Biochemist: A conserved serine, which carries the phosphopantetheine arm in this protein family, marks the site on our target, a Streptomyces phosphopantetheine-binding protein.

The target sequence: MSGDAYGTDGTGLSTRTEKMVAHIWQEVLEIEEITGSDNFFELGGHSLLAMQVMAMISEEIDVPELPVRVLIEAPTVAELARAIDRP

The starting minibinder, 94 residues long: SSAFLRKLKGKTLAEVLKLLREESEKILKKDAKLNPRAARRKKRMYDGAFKIIQKLVDKGLTKKEALEAVKEPAKTDSYAEMAYLVLKEAVKVD

The two are predicted to dock like this:
């Protein structure tokens, strides 16, 4: 909460993983503001860019790369972050 | 909606494949310096998917016919899955 100086509270970006996902999407989609409920494909994403997103996530947090299908099935920031954080 | 996907509207399957290759080259170029291992893996996946679509172009299929042709293979083949995803997007914008 206190670590996010101005993202709007309505963004729904509460976890570190959500903020990381939003940052990656901002870079890939070239969009300044992304909320937890925003859908990658509604923001202009497509399957070629989805591969780039998954690779950047893997590299950022040093985990094995998840398949593109994960983003297809969990297309919002909050959903994708939850899929990444699974036990 | 994506500016790239709008370019696919009304295009033939052959034209779609050309645009997909061009877009993939832009993505790979942007990423190559920062993420070389990821770039090589992406290139391999894109090329595999495009080879499948090229075969369907060679058969004279439309976008819709090509999408249907890869639907079952996409369940078990990751290159066919990528082909399915991009073709689905290309059909949807029509």
């Amino acid at each position: 909460m206190s670590g996010d100086a101005y993202g709007t509270d309505g963004t729904g970006l509460s976890t570190r993983t959500e903020k990381m996902v939003a940052h990656i999407w901002q870079e890939v989609l070239e969009i300044e503001e992304i909320t937890g409920s925003d859908n990658f494909f509604e923001l202009g994403g497509h399957s070629l860019l989805a591969m780039q997103v998954m690779a950047m996530i893997s590299e950022e947090i040093d985990v094995p790369e998840l398949p593109v299908r994960v983003l297809i099935e969990a297309p919002t920031v909050a959903e994708l972050a939850r899929a990444i954080d699974r036990p | 909606s994506s500016a790239f996907l709008r370019k696919l509207k009304g295009k033939t399957l052959a034209e779609v494949l050309k645009l997909l290759r061009e877009e993939s080259e832009k993505i790979l170029k942007k990423d190559a310096k920062l993420n070389p291992r990821a770039a090589r893996r992406k290139k391999r996946m894109y090329d595999g998917a495009f080879k499948i679509i090229q075969k369907l172009v060679d058969k004279g299929l439309t976008k819709k016919e090509a999408l249907e042709a890869v639907k079952e293979p996409a369940k078990t083949d990751s290159y066919a899955e990528m082909a399915y995803l991009v073709l689905k997007e290309a059909v949807k914008v029509d």

Structural biologist: The structures and binding effects are all computed, and only experiments could confirm them. Each round mutates the template, meaning the best binder so far. Residues belong to the binder unless I assign them to the target.

Biochemist: What does p.Glu23Ser do?

Structural biologist: Predicted binding is reduced. Glu23, in helix 2, rests against target Leu48, whereas serine only grazes target His46 and Leu48. Contacts appear elsewhere, but apparently don't make up for the shorter side chain.

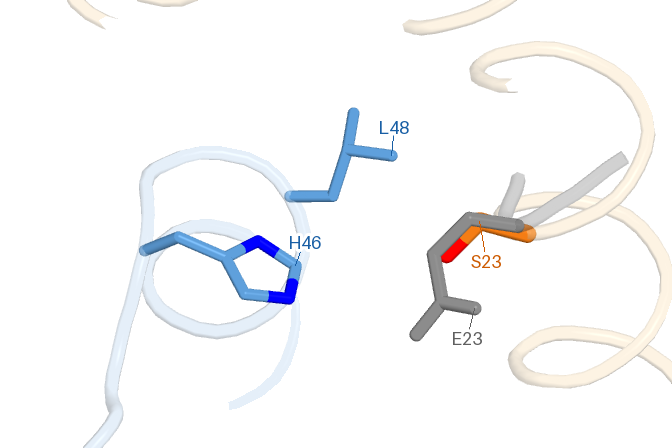
Mutation p.Glu23Ser near target His46 and Leu48, with the old side chain gray, the new one orange and target residues blue. Here and below, any dashes link polar atoms that lie close in one sampled model; a bond that most other predictions lack is treated as absent in the text.

Biochemist: And p.Glu81Met with p.Leu85Met?

Structural biologist: Predicted affinity decreases sharply. In helix 5, Met85 keeps leucine's contact with target Ile72 and adds target Ser47 and Val68, but Met81 loses the salt bridge to target Arg69. That charge pair may matter more than extra packing, though neither mutation is isolated.

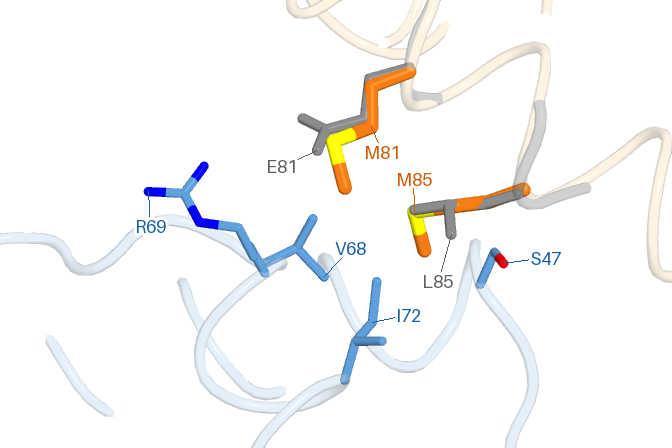
Mutations p.Leu85Met and p.Glu81Met with target Ser47, Val68, Arg69 and Ile72.

Biochemist: How about p.Phe4Ser with p.Glu89Lys?

Structural biologist: They're predicted to be severely damaging. Phe4, in helix 1, and Glu89, in helix 5, both touch target His46, and Glu89 hydrogen-bonds to the backbone and side chain of target Ser47. The variant can't be placed reliably, but lysine's side chain couldn't accept such bonds.

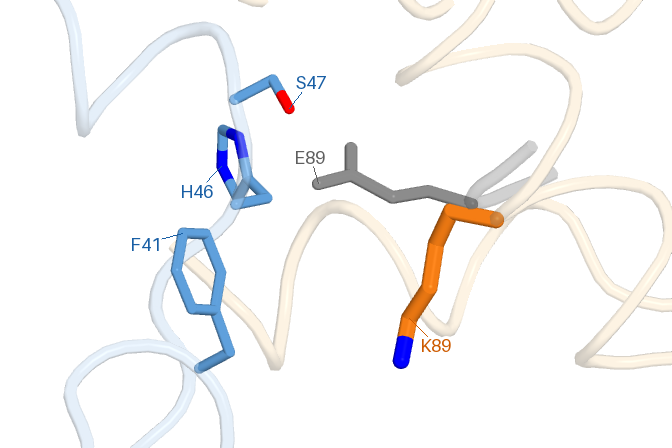
Mutation p.Glu89Lys, overlaid on the template's pose, with target Phe41, His46 and Ser47.

Biochemist: What happens with p.Arg41Glu and p.Val91Asp?

Structural biologist: Predicted binding is essentially unchanged. Reversing the charge at 41, in helix 3, removes a salt bridge to target Glu65, so that bridge seems dispensable. Position 91, in helix 5, has no lasting target contact either way.

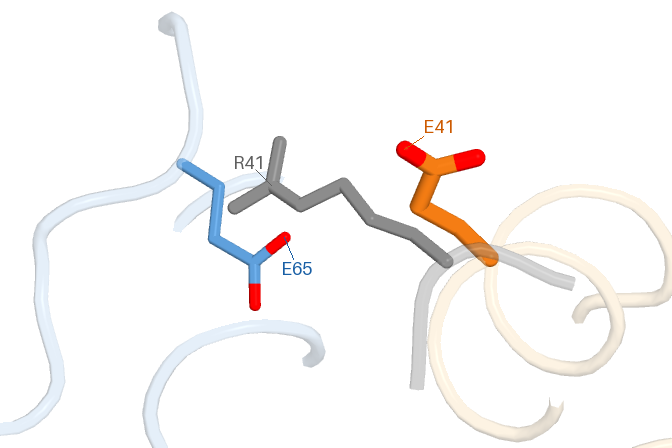
Mutation p.Arg41Glu with target Glu65.

Biochemist: The next round pairs p.Phe4Asn with p.Glu81Asp.

Structural biologist: That's a much poorer predicted binder. Asn4 loses the ring's contact with target His46, and Ser2 no longer lies against target Gly44. Asp81 still bridges to target Arg69, which points tentatively to the missing phenylalanine.

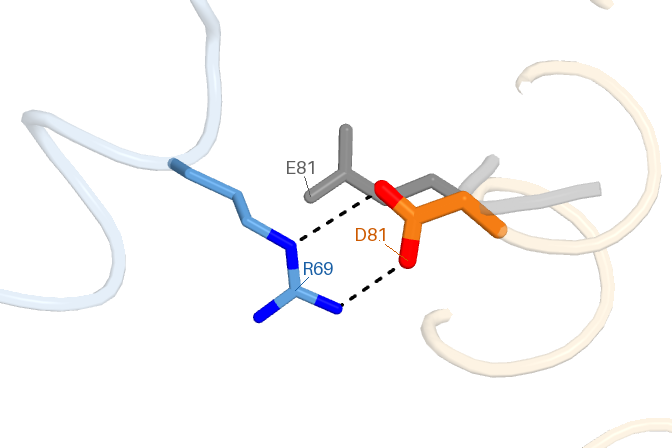
Mutation p.Glu81Asp with target Arg69.

Biochemist: What about p.Leu5Phe and p.Leu34Phe?

Structural biologist: Predicted binding is greatly reduced. Position 5, in helix 1, still touches target His46, and 34, in helix 2, remains without a stable contact. Met82 shifts from target Met51 to target Ser47 and Leu48, while Glu89 fits less closely against that serine. The added bulk may disturb the fit indirectly.

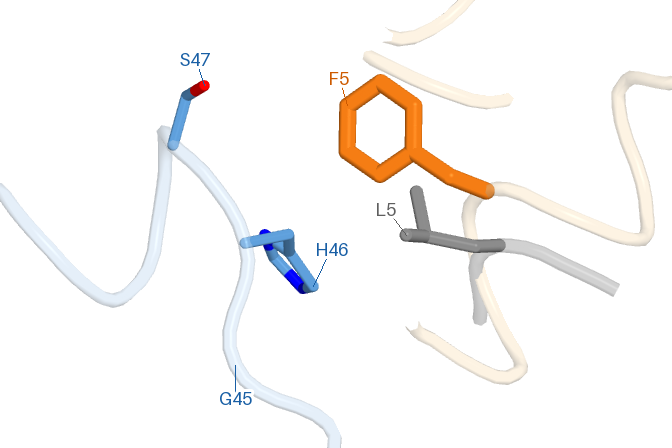
Mutation p.Leu5Phe with target Gly45, His46 and Ser47.

Biochemist: And p.Ile27Asn with p.Glu89Lys?

Structural biologist: Predicted affinity decreases steeply, and no dependable complex emerges. In the template, Ile27 of helix 2 nestles against target Leu48, Leu49 and Gln52. Polar asparagine probably suits those leucines poorly, but Lys89 could also explain the loss.

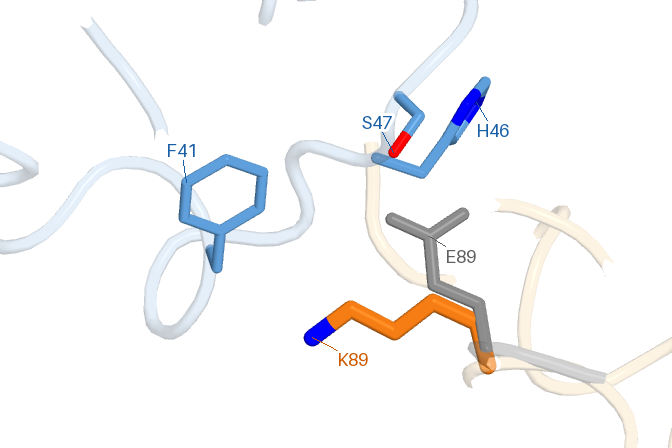
Mutation p.Glu89Lys, superimposed on the template's pose, beside target Phe41, His46 and Ser47.

Biochemist: How do p.Glu23Gln and p.Ile27Gln fare?

Structural biologist: They make a far poorer predicted binder, with an uncertain position on the target. Both original residues cover target Leu48. Replacing the hydrophobic isoleucine is the bigger chemical change, so I suspect it more, though the effects can't be separated.

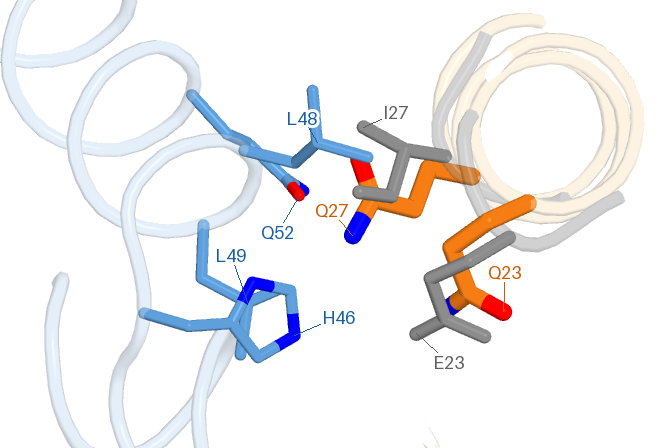
Mutations p.Ile27Gln and p.Glu23Gln with target His46, Leu48, Leu49 and Gln52.

Biochemist: What of p.Glu81Asp with p.Glu89Ser?

Structural biologist: The pair is predicted to be highly damaging, and leaves no trustworthy binding geometry. Both side chains shorten, at positions that reach target Arg69 and Ser47, respectively. Serine can hydrogen-bond, but perhaps can't span the gap that Glu89 does.

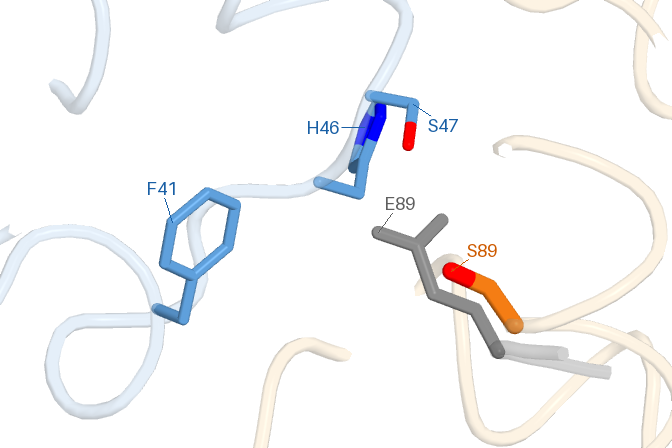
Mutation p.Glu89Ser with target Phe41, His46 and Ser47.

Biochemist: And p.Ser2Ala with p.Glu81Asp?

Structural biologist: Predicted affinity decreases. Ser2, in the opening loop, hydrogen-bonds to the backbone of target Gly44, which alanine merely brushes. Asp81 also loses target Arg69 this time, suggesting that the shorter acid holds it less reliably. Either loss could contribute.

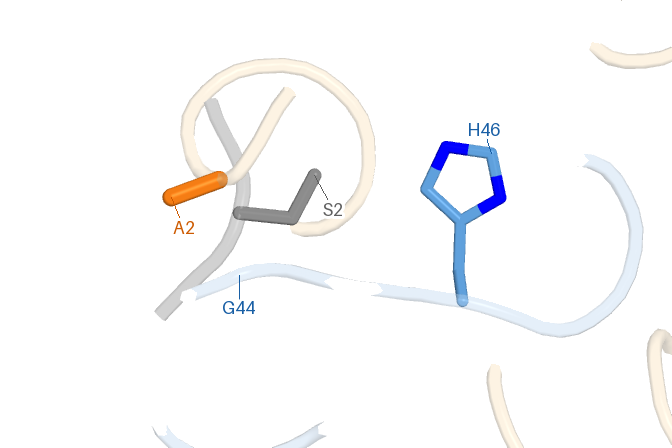
Mutation p.Ser2Ala with target Gly44 and His46.

Biochemist: What comes of p.Arg41Tyr with p.Tyr46Met?

Structural biologist: They're predicted to be tolerated, with little net change. In helix 3, Met46 gives up tyrosine's hydrogen bond to the backbone of target Leu48, but still presses against that leucine and target Met51. Tyr41 touches target Glu65 without a salt bridge, and Ala38 and Lys42 reach target Ala55. Packing may compensate for the lost polar bonds.

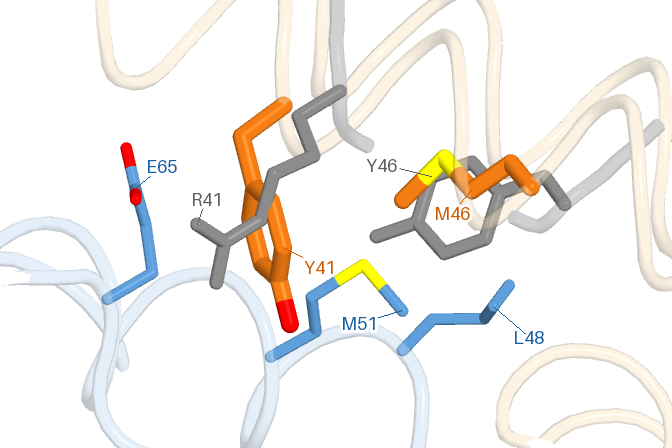
Mutations p.Tyr46Met and p.Arg41Tyr with target Leu48, Met51 and Glu65.

Biochemist: And p.Glu89Met alone?

Structural biologist: Predicted binding is strongly reduced. Methionine still lies against target His46 and Ser47, but makes none of glutamate's hydrogen bonds to the serine. As a single mutation, this is good evidence that filling the space isn't enough here.

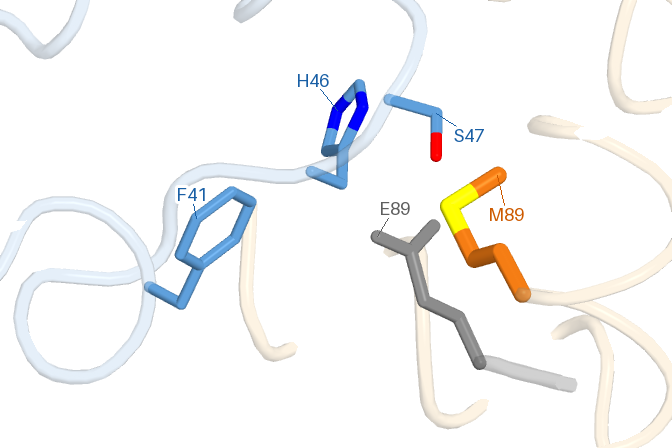
Mutation p.Glu89Met with target Phe41, His46 and Ser47.

Biochemist: What does p.Ser24Asn do?

Structural biologist: It's predicted to be very damaging. Either residue at this helix 2 position only skims target Leu48, and Lys42 and Met82 actually gain contacts. The interface doesn't explain this result.

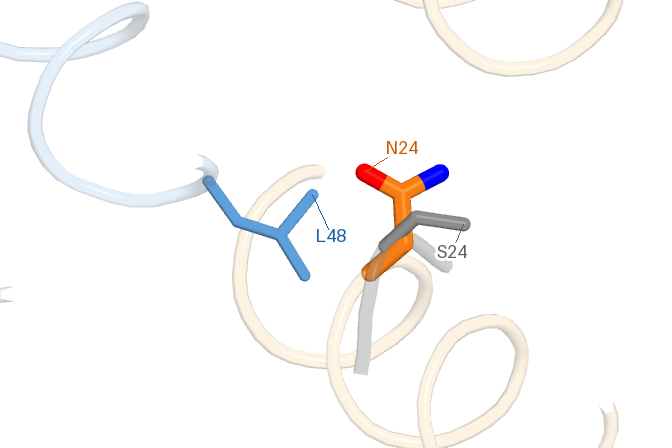
Mutation p.Ser24Asn with target Leu48.

Biochemist: How about p.Leu5Tyr with p.Tyr46Leu?

Structural biologist: Predicted affinity decreases greatly. Tyr5 loosens the contact with target His46. Leu46 keeps target Met51 but, unlike methionine, loses target Leu48, perhaps through shorter reach. Phe4, Arg41 and Val86 lose contacts too, so the disturbance is broad and could stem from either mutation.

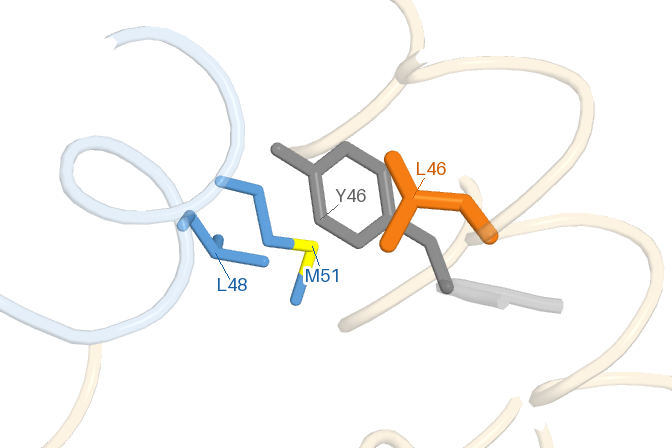
Mutation p.Tyr46Leu with target Leu48 and Met51.

Biochemist: The next round combines p.Leu20Phe and p.Leu85Lys.

Structural biologist: It gives a much poorer predicted binder, with no convincing docked arrangement. Leu20, in helix 2, scarcely reaches target Leu48, while Leu85 meets target Ile72. A charge beside that isoleucine, or crowding by the new ring, could be responsible.

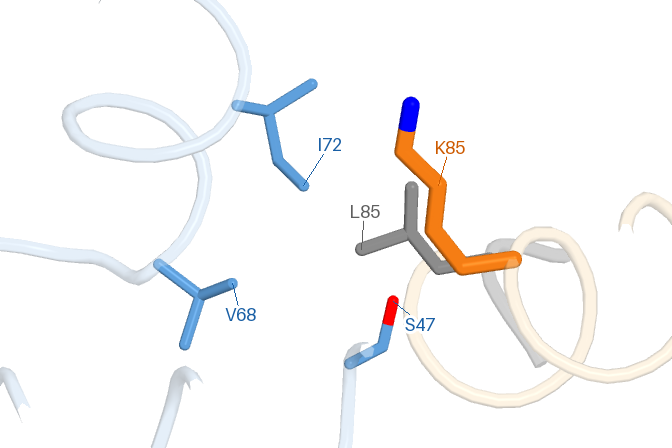
Mutation p.Leu85Lys, overlaid on the template's pose, with target Ser47, Val68 and Ile72.

Biochemist: And p.Leu34Arg with p.Glu89His?

Structural biologist: Predicted binding is about unchanged. His89 preserves the hydrogen bonds to target Ser47 and sits against target Phe41 and His46, suggesting that bonding matters more than negative charge. However, Arg34 newly touches target Met56 and forms a salt bridge with target Glu59, which could mask a cost.

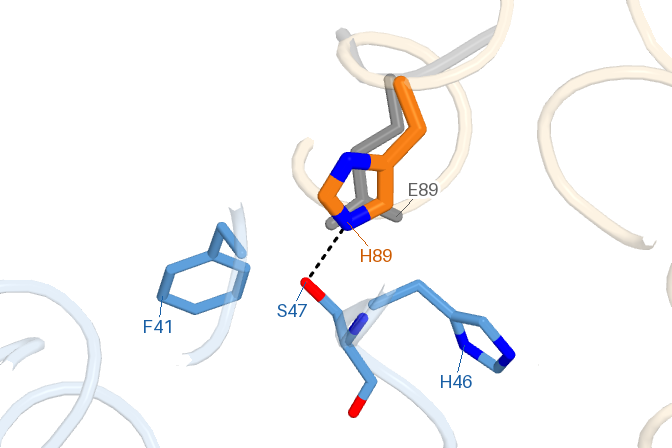
Mutation p.Glu89His with target Phe41, His46 and Ser47.

Biochemist: What happens with p.Asp31Thr?

Structural biologist: Predicted binding is improved, and this variant replaces the starting design as the template. Asp31, in helix 2, has no stable target contact. Threonine hydrogen-bonds to target Gln52 and rests against it and target Met56, so its hydroxyl and methyl seem suited to this partly polar patch. Nearby, Lys30 gains a hydrogen bond to the backbone of target Val28.

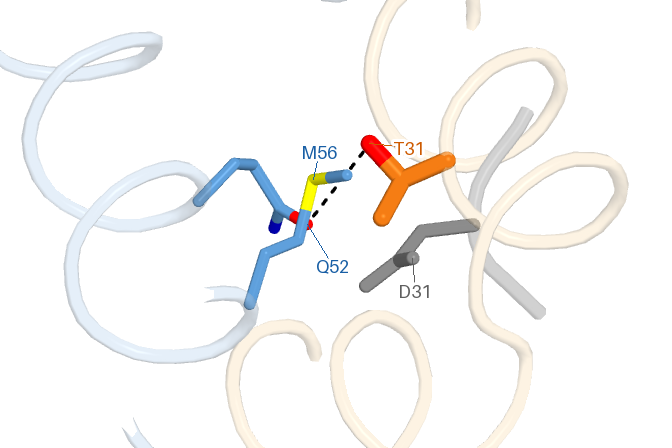
Mutation p.Asp31Thr with target Gln52 and Met56.

Biochemist: And p.Glu89Tyr on that template?

Structural biologist: Predicted affinity decreases drastically, and the binder's placement becomes unreliable. Tyrosine may be too large to bond with target Ser47 as glutamate and histidine do. The template keeps Glu89.

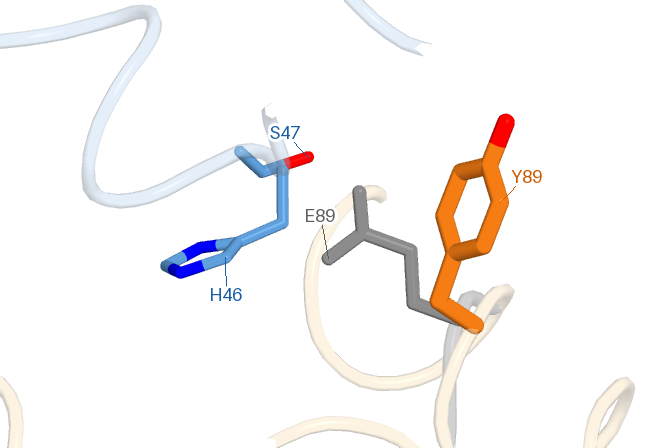
Mutation p.Glu89Tyr, superimposed on the template's pose, with target His46 and Ser47.

Biochemist: What about p.Lys42Leu with p.Ala49Met?

Structural biologist: They're predicted to be advantageous, and both join the template. In helix 3, Leu42 keeps lysine's contacts with target Met51, Gln52 and Ala55, while giving up a salt bridge to target Glu65. Met49 reaches target Met51, which alanine doesn't. Phe4 and Leu20 settle against target Leu48, though Thr31 loses its packing. Fuller hydrophobic cover may explain the gain, but neither mutation can take sole credit.

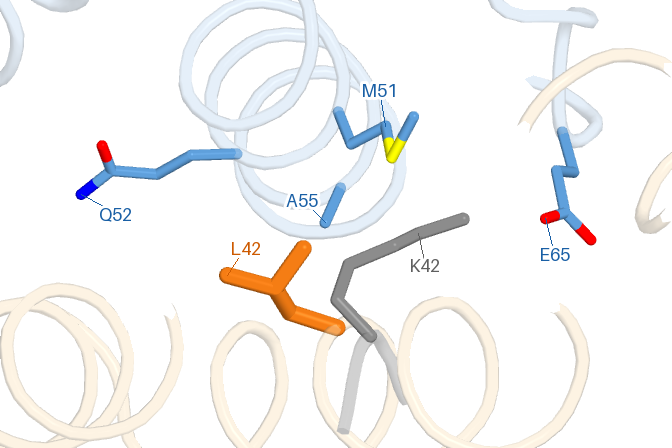
Mutation p.Lys42Leu with target Met51, Gln52, Ala55 and Glu65.

Biochemist: Which design is best overall?

Structural biologist: The one carrying p.Asp31Thr, p.Lys42Leu and p.Ala49Met. It's a far better predicted binder than the start, with a confidently modelled interface.

Its sequence: SSAFLRKLKGKTLAEVLKLLREESEKILKKTAKLNPRAARRLKRMYDGMFKIIQKLVDKGLTKKEALEAVKEPAKTDSYAEMAYLVLKEAVKVD

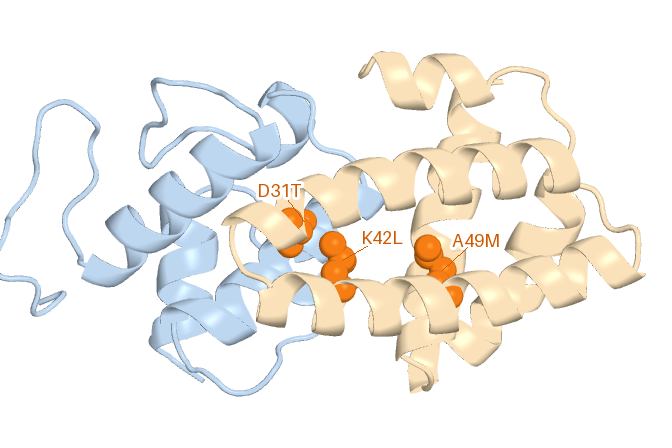
The final complex, with the target pale blue, the binder pale orange and the side chains that differ from the start as orange spheres.

Biochemist: So what does this target want from a binder?

Structural biologist: The predictions favor hydrophobic cover over target Leu48 and Met51, from Ile27, Leu42, Met45, Tyr46, Met49 and Met82, helped by the long side chain of Glu23. Phe4 and Leu5 flank target His46, and Leu85 covers target Val68 and Ile72.

Among polar contacts, the clearest preference is for hydrogen bonds from position 89 to target Ser47, through glutamate or possibly histidine. Threonine at 31 suits target Gln52, and glutamate at 81 appears to suit target Arg69, while salt bridges to target Glu65 look optional.

The predictions argue against methionine or tyrosine at 89, serine at 23 and asparagine at 24. Paired mutations also warn, less conclusively, against lysine or serine at 89, polar residues at 4, 27 and 85, aromatic rings at 5 and leucine at 46.